# Design review of a nanobody against an archaeal DUF3795 protein

The surface covered by the starting nanobody was a largely helical face of a DUF3795 domain-containing protein from Archaea. It combined exposed hydrophobic side chains with acidic and basic ones, and all three binder CDRs and part of the framework lay against it. All structures and changes in binding described here came from computer prediction, not from laboratory measurement.

Target sequence: MAEAIAYCGLDCSKCDAFIATQTEDLERMEQIAERWTRELGAQFTAQDTVCGGCLSSRISGWCQRICLIRPCAEKRGVETCAHCSDYQCEKLERFLSDEPKAREYLEATKKSLLDTN

Starting nanobody: QVQLQESGGGLVQAGGSLRLSCAASGYTSSIYAVGWYRQAPGKEREFVAAINIYGGTNYADSVKGRFTISRDNAKNTVYLQMNSLKPEDTAVYYCAATSIFSIERKYWGQGTQVTVSS

Backbone model:
């Protein structure tokens, strides 16, 4: 699988919806939609599970309707949250408190940006 | 971190009722949905009911009309009202919270035993 890191540092290549999309696995998309519908108290279709990654033009219904980070990063035009002047804002820090690999990625990105001066 | 604690399990006769509680602590603003799951000995864990932060709900077919999930936002607690209990409802009941930041991130409680005698 090609590397696919989200604005927030999350590895999309490990996401079930991204994997199902990349492998064109229609049965898996149906299974994901049933699970999301059941567990999230809302209706999702197999089409809602199609996701080309956080940075792509085609994102899942979860990313479109629920995620708080992607809309912010997109509106600000940053490459990742590490590129934002408000890096470590409250919503990002709440997410990263449970996602140490995403934090590690963003910290490494920030260090790389500072080293280019 | 989000931590969940279930309570309210116990022994009840068939036809009886119990109310389970799932109390959340920590970064509770990170929760999008809370669900109840159950696991009987020798069986796979199965979905029971879920409620999201907007009040949307879903139920497993086997419990529709008998179980009601609800949320008290002031107490950060989700309830499962279980009526018309059957011996088949006997299981360890777990609550789980889905993160608002990552659909694949779940926080699990330790479980509470519900036993329904005939």
């Amino acid at each position: 699988m090609a590397e696919a890191i989200a604005y927030c540092g999350l590895d999309c290549s490990k996401c079930d919806a991204f994997i199902a999309t990349q492998t064109e696995d229609l049965e898996r998309m149906e299974q994901i939609a049933e699970r999301w519908t059941r567990e999230l108290g809302a209706q999702f279709t197999a089409q809602d599970t199609v996701c080309g990654g956080c940075l792509s033009s085609r994102i899942s219904g979860w990313c479109q309707r629920i995620c708080l980070i992607r809309p912010c990063a997109e509106k600000r035009g940053v490459e990742t949250c590490a590129h934002c002047s408000d890096y470590q804002c409250e919503k990002l820090e709440r997410f990263l408190s449970d996602e140490p690999k995403a934090r590690e990625y963003l910290e490494a990105t920030k260090k790389s940006l500072l080293d280019t001066n | 971190q989000v931590q969940l604690q279930e309570s309210g399990g116990g022994l009840v006769q068939a036809g009886g009722s119990l109310r389970l509680s799932c109390a959340a602590s920590g970064y509770t603003s990170s929760i999008y949905a809370v669900g109840w799951y159950r696991q009987a000995p020798g069986k796979e864990r199965e979905f029971v009911a879920a409620i999201n932060i907007y009040g949307g709900t879903n139920y497993a077919d086997s419990v529709k009309g008998r179980f009601t999930i609800s949320r008290d936002n002031a107490k950060n607690t989700v309830y499962l009202q279980m009526n018309s209990l059957k011996p088949e409802d006997t299981a360890v009941y777990y609550c789980a919270a889905t993160s608002i930041f990552s659909i694949e991130r779940k926080y699990w409680g330790q479980g509470t035993q519900v036993t329904v005698s005939s």

Numbering is sequential along each chain and follows no antibody scheme. Each step was made on the working design, the best one up to that point, and compared with it.

Step 1. Variant S102N, in CDR3, was predicted to behave as an improved binder. Binder Ser102 had only grazed target Leu10, Trp62 and Glu99. The asparagine packed against Leu10 and hydrogen-bonded to Glu99, so its longer polar side chain probably bridged a gap that serine could not. Binder Ile100 also gained contact with target Ile66, while binder Glu104 lost a salt bridge to target Arg35. S102N entered the working design.

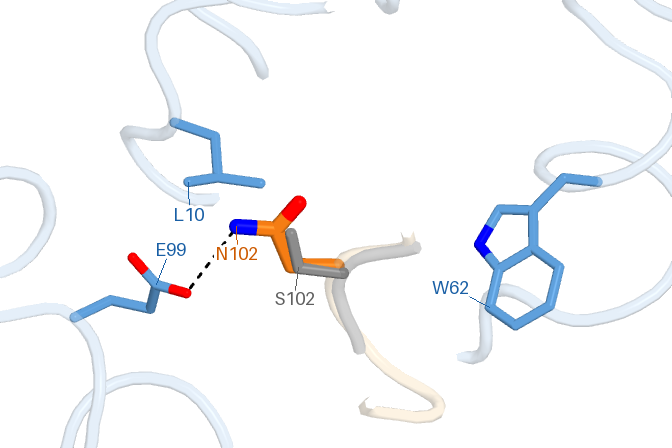
S102N beside target Leu10, Trp62 and Glu99, with the old side chain in gray, the new one in orange and target residues in blue. In every panel, a dashed line is a polar contact in that particular model; the discussion ignores those that don't recur across predictions.

Step 2. I103P, in CDR3, had an unfavorable predicted effect on binding. Binder Ile103 had filled a hydrophobic site formed by target Trp36, Leu40 and Trp62, and the smaller proline reached only the two tryptophans. Binder Tyr32 also lost contact with target Trp62, as did binder Ile100 with target Ile66. The thinner packing apparently outweighed the return of the Glu104 salt bridge, and the replacement was set aside.

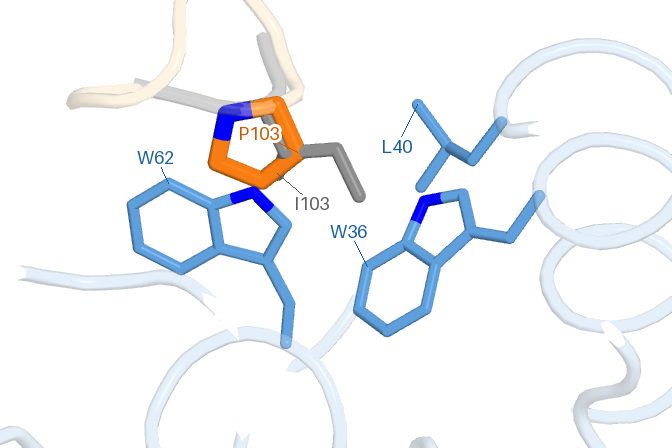
I103P with target Trp36, Leu40 and Trp62.

Step 3. Computed scoring placed the CDR3 combination I100Y, I103P, K106Y and Y107W above the working design. Binder Tyr100 kept the contact with target Ile66 and extended it to Leu68. Binder Tyr106 exchanged the lysine's salt bridge to target Glu39 for packing on that residue and hydrogen bonds to both it and Arg35. Binder Trp107 packed against and hydrogen-bonded to target Asp98, as the tyrosine had. Binder Pro103 touched only target Trp62, which binder Tyr32 no longer reached. All four were carried forward, although the proline, a loss on its own, may simply have been offset by the others.

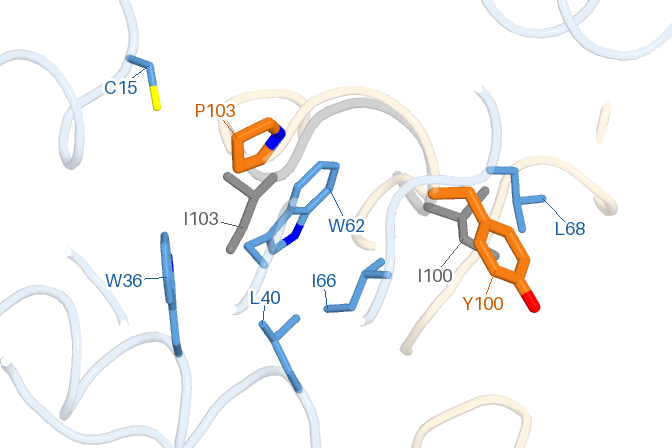
I100Y and I103P with target Trp36, Leu40, Trp62, Ile66 and Leu68.

Step 4. The variant carrying A50V and T57L in CDR2 and N102L and E104K in CDR3 was modelled as a severely compromised binder. Binder Leu102 packed against target Phe95 and Glu99 but could not make the asparagine's hydrogen bond. Binder Lys104 formed a salt bridge with target Asp16, in place of the glutamate's contacts with Cys15 and the Asp16 backbone. The CDR2 contacts hardly changed, while binder Gln1 lost its backbone hydrogen bonds to target Ser97 and Asp98. No single replacement could be blamed, and none was kept.

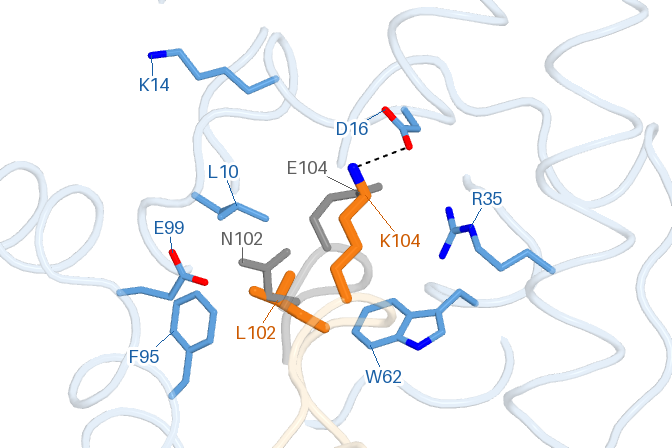
N102L and E104K with target Leu10, Asp16, Phe95 and Glu99.

Step 5. For S30I, in CDR1, the predicted effect was strongly unfavorable. Binder Ser30 had scarcely reached target Arg94, whereas the isoleucine packed against it. However, binder Phe101 lost its own contact with Arg94, and binder Thr98 lost contact with target Leu40. The added bulk at the edge may have disturbed more valuable packing by CDR3. Serine stayed.

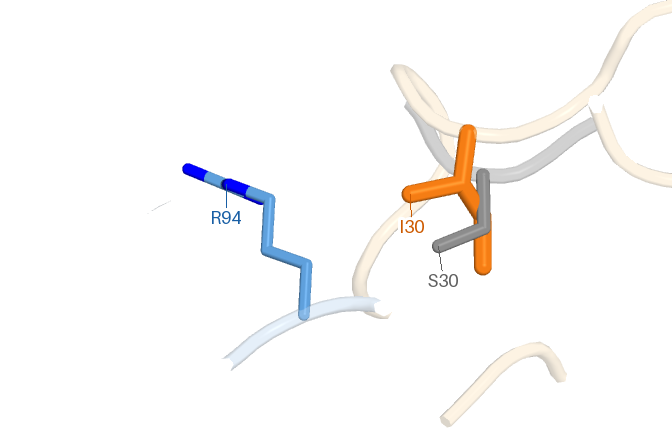
S30I next to target Arg94.

Step 6. Scoring of the CDR1 replacement Y32F put its predicted binding below that of the working design. Binder Phe32 packed against target Leu40 and Ile66 just as the tyrosine had. The hydroxyl therefore seemed to matter, although the contacts did not show why. Tyrosine was retained.

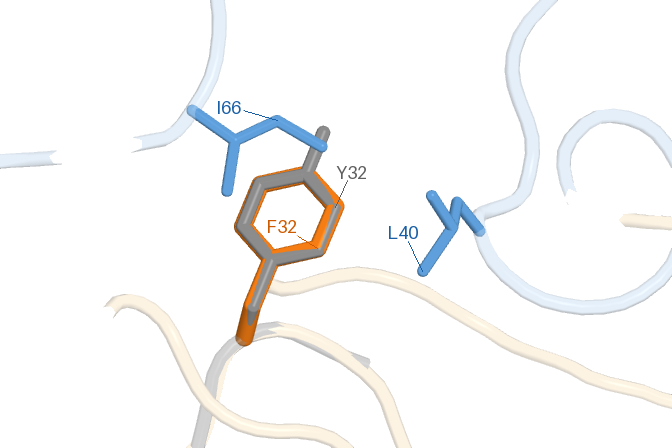
Y32F with target Leu40 and Ile66.

Step 7. Variant Y32W behaved in the prediction as a much poorer binder. Binder Trp32 kept the packing on target Leu40 and Ile66 and even added a hydrogen bond to the Leu40 backbone, so the contacts did not account for the loss. Together with step 6, this suggested a site that suited both the size and the hydroxyl of tyrosine. The working design was unchanged.

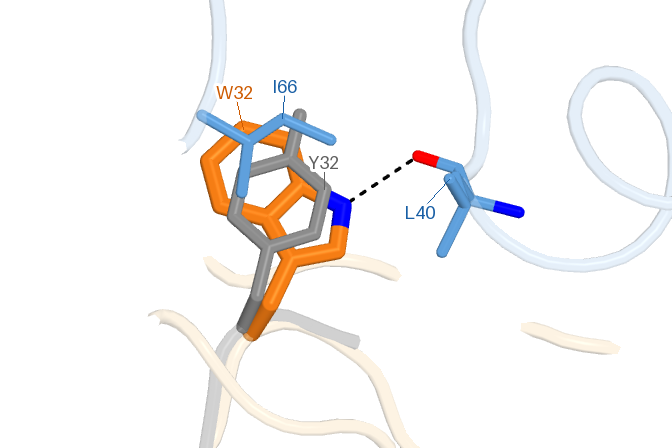
Y32W with target Leu40 and Ile66.

Step 8. S30L in CDR1 with F101W in CDR3 was computed to be strongly unfavorable. Binder Leu30 packed against target Arg94, as isoleucine had in step 5. Binder Phe101 had sat among target Leu68, Ile69, Arg94 and Phe95, and the larger tryptophan traded Leu68 and Arg94 for Cys67 and Lys91. Binder Glu104 also came close to the like charge of target Asp16. Since bulk at position 30 had been costly alone, the tryptophan's share of the loss remained unknown. Both were discarded.

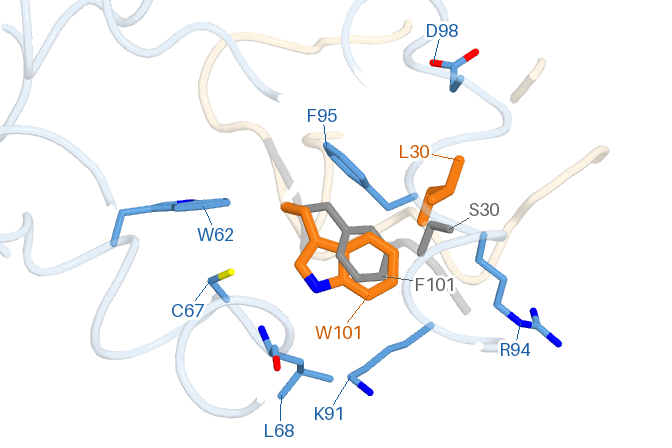
F101W and S30L with target Cys67, Leu68, Lys91, Arg94 and Phe95.

Step 9. The prediction ranked S30P in CDR1 with P103R in CDR3 far below the working design. The variant could not be placed reliably on the target, so its contacts could not be read. Proline may have distorted CDR1, or a long, charged arginine may have fitted poorly where binder Pro103 had rested on target Trp62. Neither was adopted.

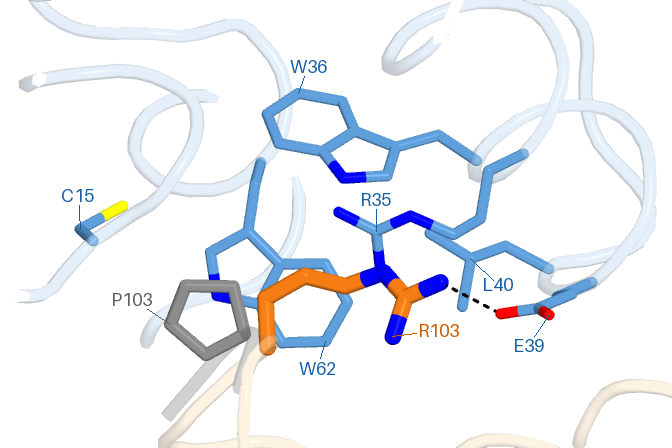
P103R with target Trp36, Leu40 and Trp62.

Step 10. The variant with S29R and A33V in CDR1, T57V in CDR2 and Y106Q in CDR3 was predicted to be a badly compromised binder. Binder Arg29 lost the serine's side-chain hydrogen bond to target Arg94 and put a positive charge beside it. Binder Gln106 still hydrogen-bonded to target Glu39 but lacked the tyrosine's packing and its bond to Arg35. Binder Val33 gained packing on target Leu40, Val57 remained peripheral, and Gln1 again lost its backbone bonds. Charge repulsion and the missing ring were both plausible causes, and the set was dropped.

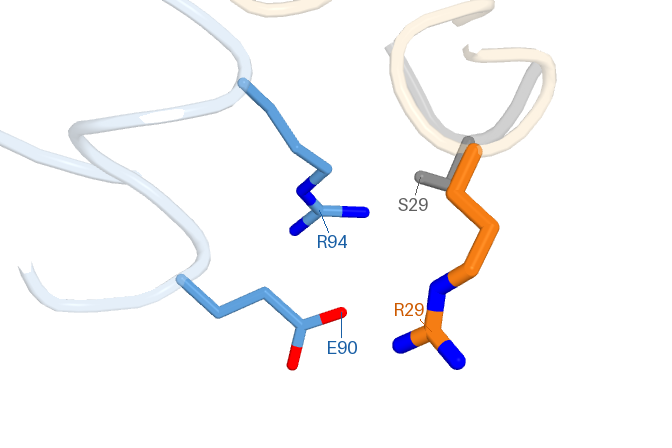
S29R near target Glu90 and Arg94.

Step 11. A33S in CDR1 with Y100L in CDR3 had a favorable modelled effect. Binder Ala33 had made only glancing contact, whereas the serine hydrogen-bonded to the backbone of target Glu39 while adding little bulk. Binder Leu100 gave up target Ile66 but kept packing on Leu68, and the two backbones formed a hydrogen bond. Binder Phe101 also gained contact with target Lys91. Either new bond could have contributed, and both replacements joined the working design.

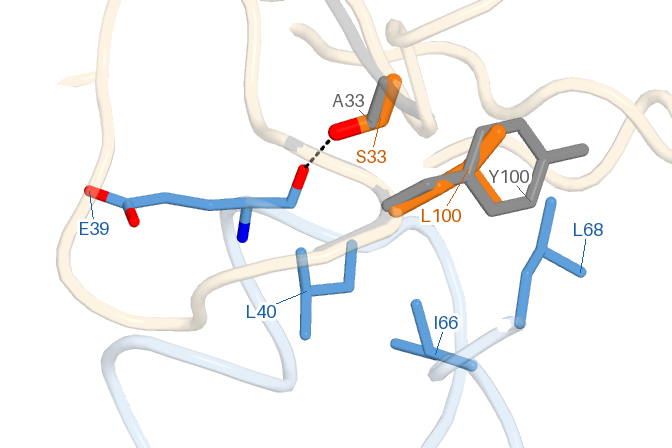
Y100L and A33S with target Glu39, Leu40, Ile66 and Leu68.

Step 12. Computed scoring placed the CDR3 reversion N102S below the working design. Binder Ser102 lost the packing on target Leu10 and the hydrogen bond to Glu99. This mirrored step 1 in a changed background and supported the inference that the amide's reach was useful. Asparagine stayed.

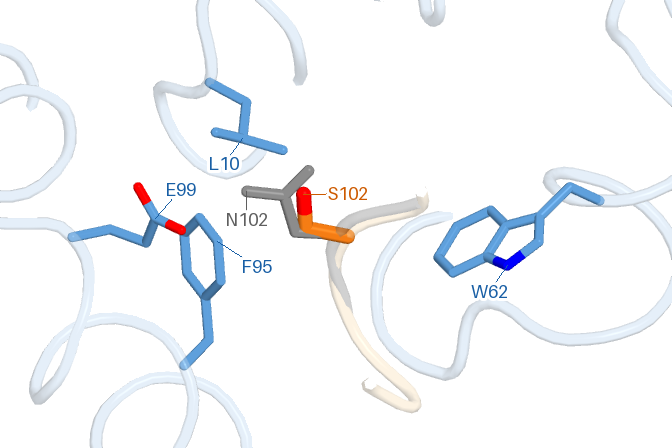
N102S with target Leu10, Trp62, Phe95 and Glu99.

Step 13. Variant Y106F, in CDR3, was modelled as a compromised binder. The ring still packed against target Glu39, but without the hydroxyl it could not hydrogen-bond to Glu39 or Arg35. Tyr37 in the binder framework also lost its hydrogen bond and packing with Glu39. The hydroxyl appeared to hold together a small polar network, and tyrosine was kept.

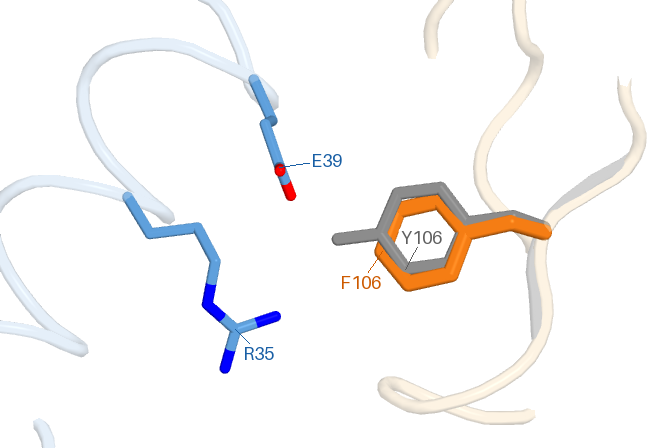
Y106F with target Arg35 and Glu39.

Step 14. For S30T and S33A in CDR1 with S99T and E104D in CDR3, the predicted effect was strongly unfavorable. Binder Thr30 packed against target Arg94, while neighboring Ser29 lost its packing and backbone bond to that residue. Binder Ala33 gave up the bond to the target Glu39 backbone, and Thr99 made almost no contact. Binder Asp104 gained a salt bridge to target Arg35 but left Cys15 and lay near the like charge of Asp16. Individually modest replacements had together cost a great deal, and none was carried forward.

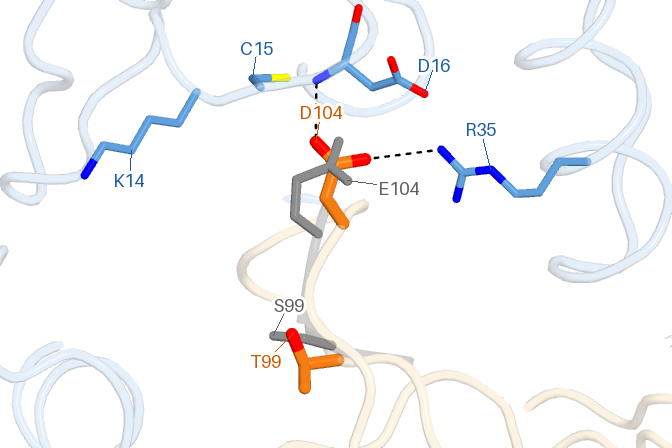
E104D and S99T with target Lys14, Cys15, Asp16 and Arg35.

Step 15. Scoring of P103L with R105P, both in CDR3, put predicted binding far below that of the working design. No dependable binding arrangement emerged. Binder Arg105 had supplied a salt bridge to target Glu99 and a hydrogen bond to the Asp98 backbone, neither of which proline could replace. Moving the proline along the loop may also have altered its shape. The pair was rejected.

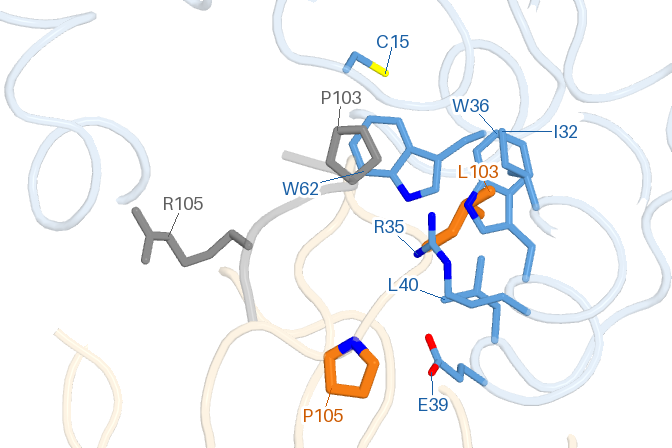
P103L and R105P, with the variant laid onto the earlier design's pose, beside target Trp36, Leu40 and Trp62.

Step 16. The CDR3 reversion W107Y was predicted to behave as a weaker binder. Both rings packed against and hydrogen-bonded to target Asp98, so the differences lay elsewhere. Binder Asn102 gained packing on target Glu99, but binder Tyr27, Leu100 and Phe101 lost, respectively, packing on target Arg94, the backbone bond to Leu68 and packing on Lys91. The larger ring may have helped seat the binder as a whole. Tryptophan remained.

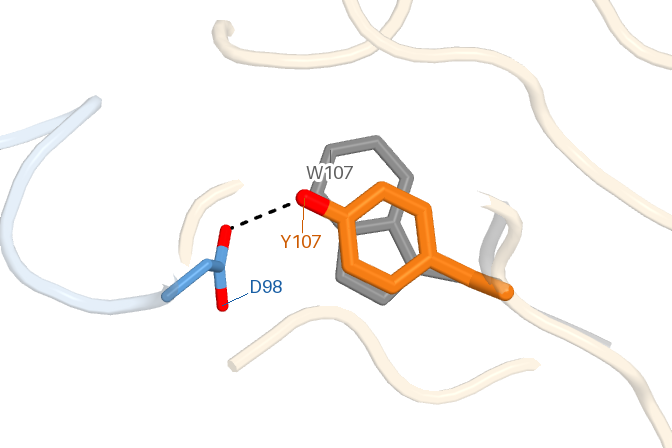
W107Y against target Asp98.

Step 17. Y32Q and S33G in CDR1 with G56Q and N58D in CDR2 were computed to be strongly unfavorable. The prediction did not settle on a trustworthy complex. The set removed the ring that had covered target Leu40 and Ile66 and the hydroxyl that had bound the Glu39 backbone. It also changed binder Asn58, which had engaged target Thr37 and Arg38, and enlarged the peripheral Gly56. These effects could not be separated, and all four were discarded.

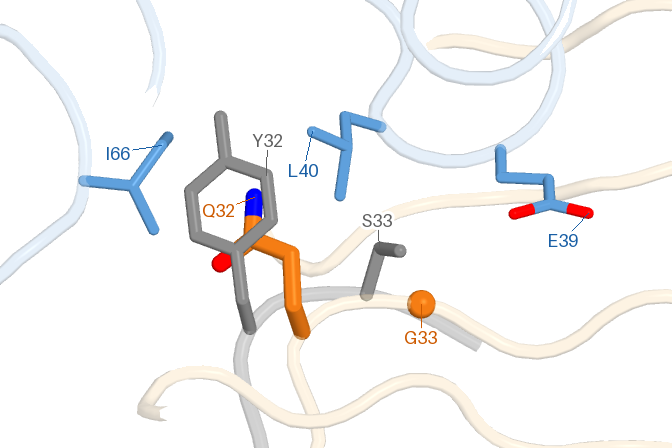
Y32Q and S33G with target Glu39, Leu40 and Ile66.

Step 18. The prediction placed Y27W in CDR1 with L100F in CDR3 far below the working design. Binder Trp27 kept contact with target Arg94 but lost Ser97, and binder Gln1 lost its backbone bonds to target Ser97 and Asp98. Binder Phe100 packed against target Ile66 and Leu68 without the backbone hydrogen bond, as tyrosine had earlier. The larger rings may have hindered close backbone approach at either site. Neither was kept.

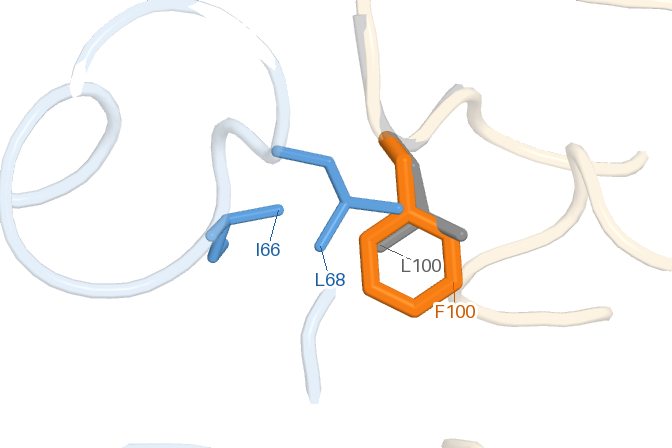
L100F with target Ile66 and Leu68.

The best design overall came from step 11 and differed from the start by A33S, I100L, S102N, I103P, K106Y and Y107W. Its predicted binding ranked far above that of the starting nanobody, and its interface was modelled with confidence.

Final nanobody: QVQLQESGGGLVQAGGSLRLSCAASGYTSSIYSVGWYRQAPGKEREFVAAINIYGGTNYADSVKGRFTISRDNAKNTVYLQMNSLKPEDTAVYYCAATSLFNPERYWWGQGTQVTVSS

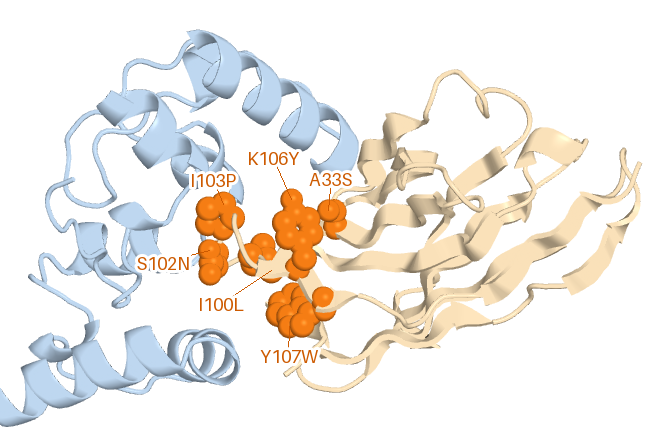
The whole final complex, with the target in pale blue, the binder in pale orange and the side chains that differ from the start as orange spheres.

On the hydrophobic parts of this target, the predictions favored closely fitted side chains. Binder Tyr32 covered target Leu40 and Ile66 better than phenylalanine or tryptophan. Binder Phe101 lay among target Leu68, Ile69, Lys91, Arg94 and Phe95, with binder Leu100 alongside on Leu68, although neither position was varied alone. Binder position 103 presented a nonpolar side chain to target Trp62, but proline there was never shown to help by itself.

Around the target's charges, the predictions favored hydrogen-bonding groups of suitable reach. The clearest cases were binder Asn102 for target Glu99, binder Tyr106 for target Arg35 and Glu39, and binder Trp107 for target Asp98. The best design also used binder Ser33 and Tyr37 at target Glu39, binder Asn52 and Asn58 along the adjoining backbone, binder Arg105 at target Glu99, and binder Tyr27 and Ser29 at target Arg94.

The predictions argued against removing the hydroxyl at binder position 32 or 106, and against replacing Ser30, since every variant that did so fared far worse. Evidence from combined replacements also suggested avoiding a positive charge beside target Arg94 and changes that cost the backbone bonds from binder Gln1 to target Ser97 and Asp98. An added local contact often came with lost contacts elsewhere, so the predictions favored replacements that preserved the fit of the whole interface.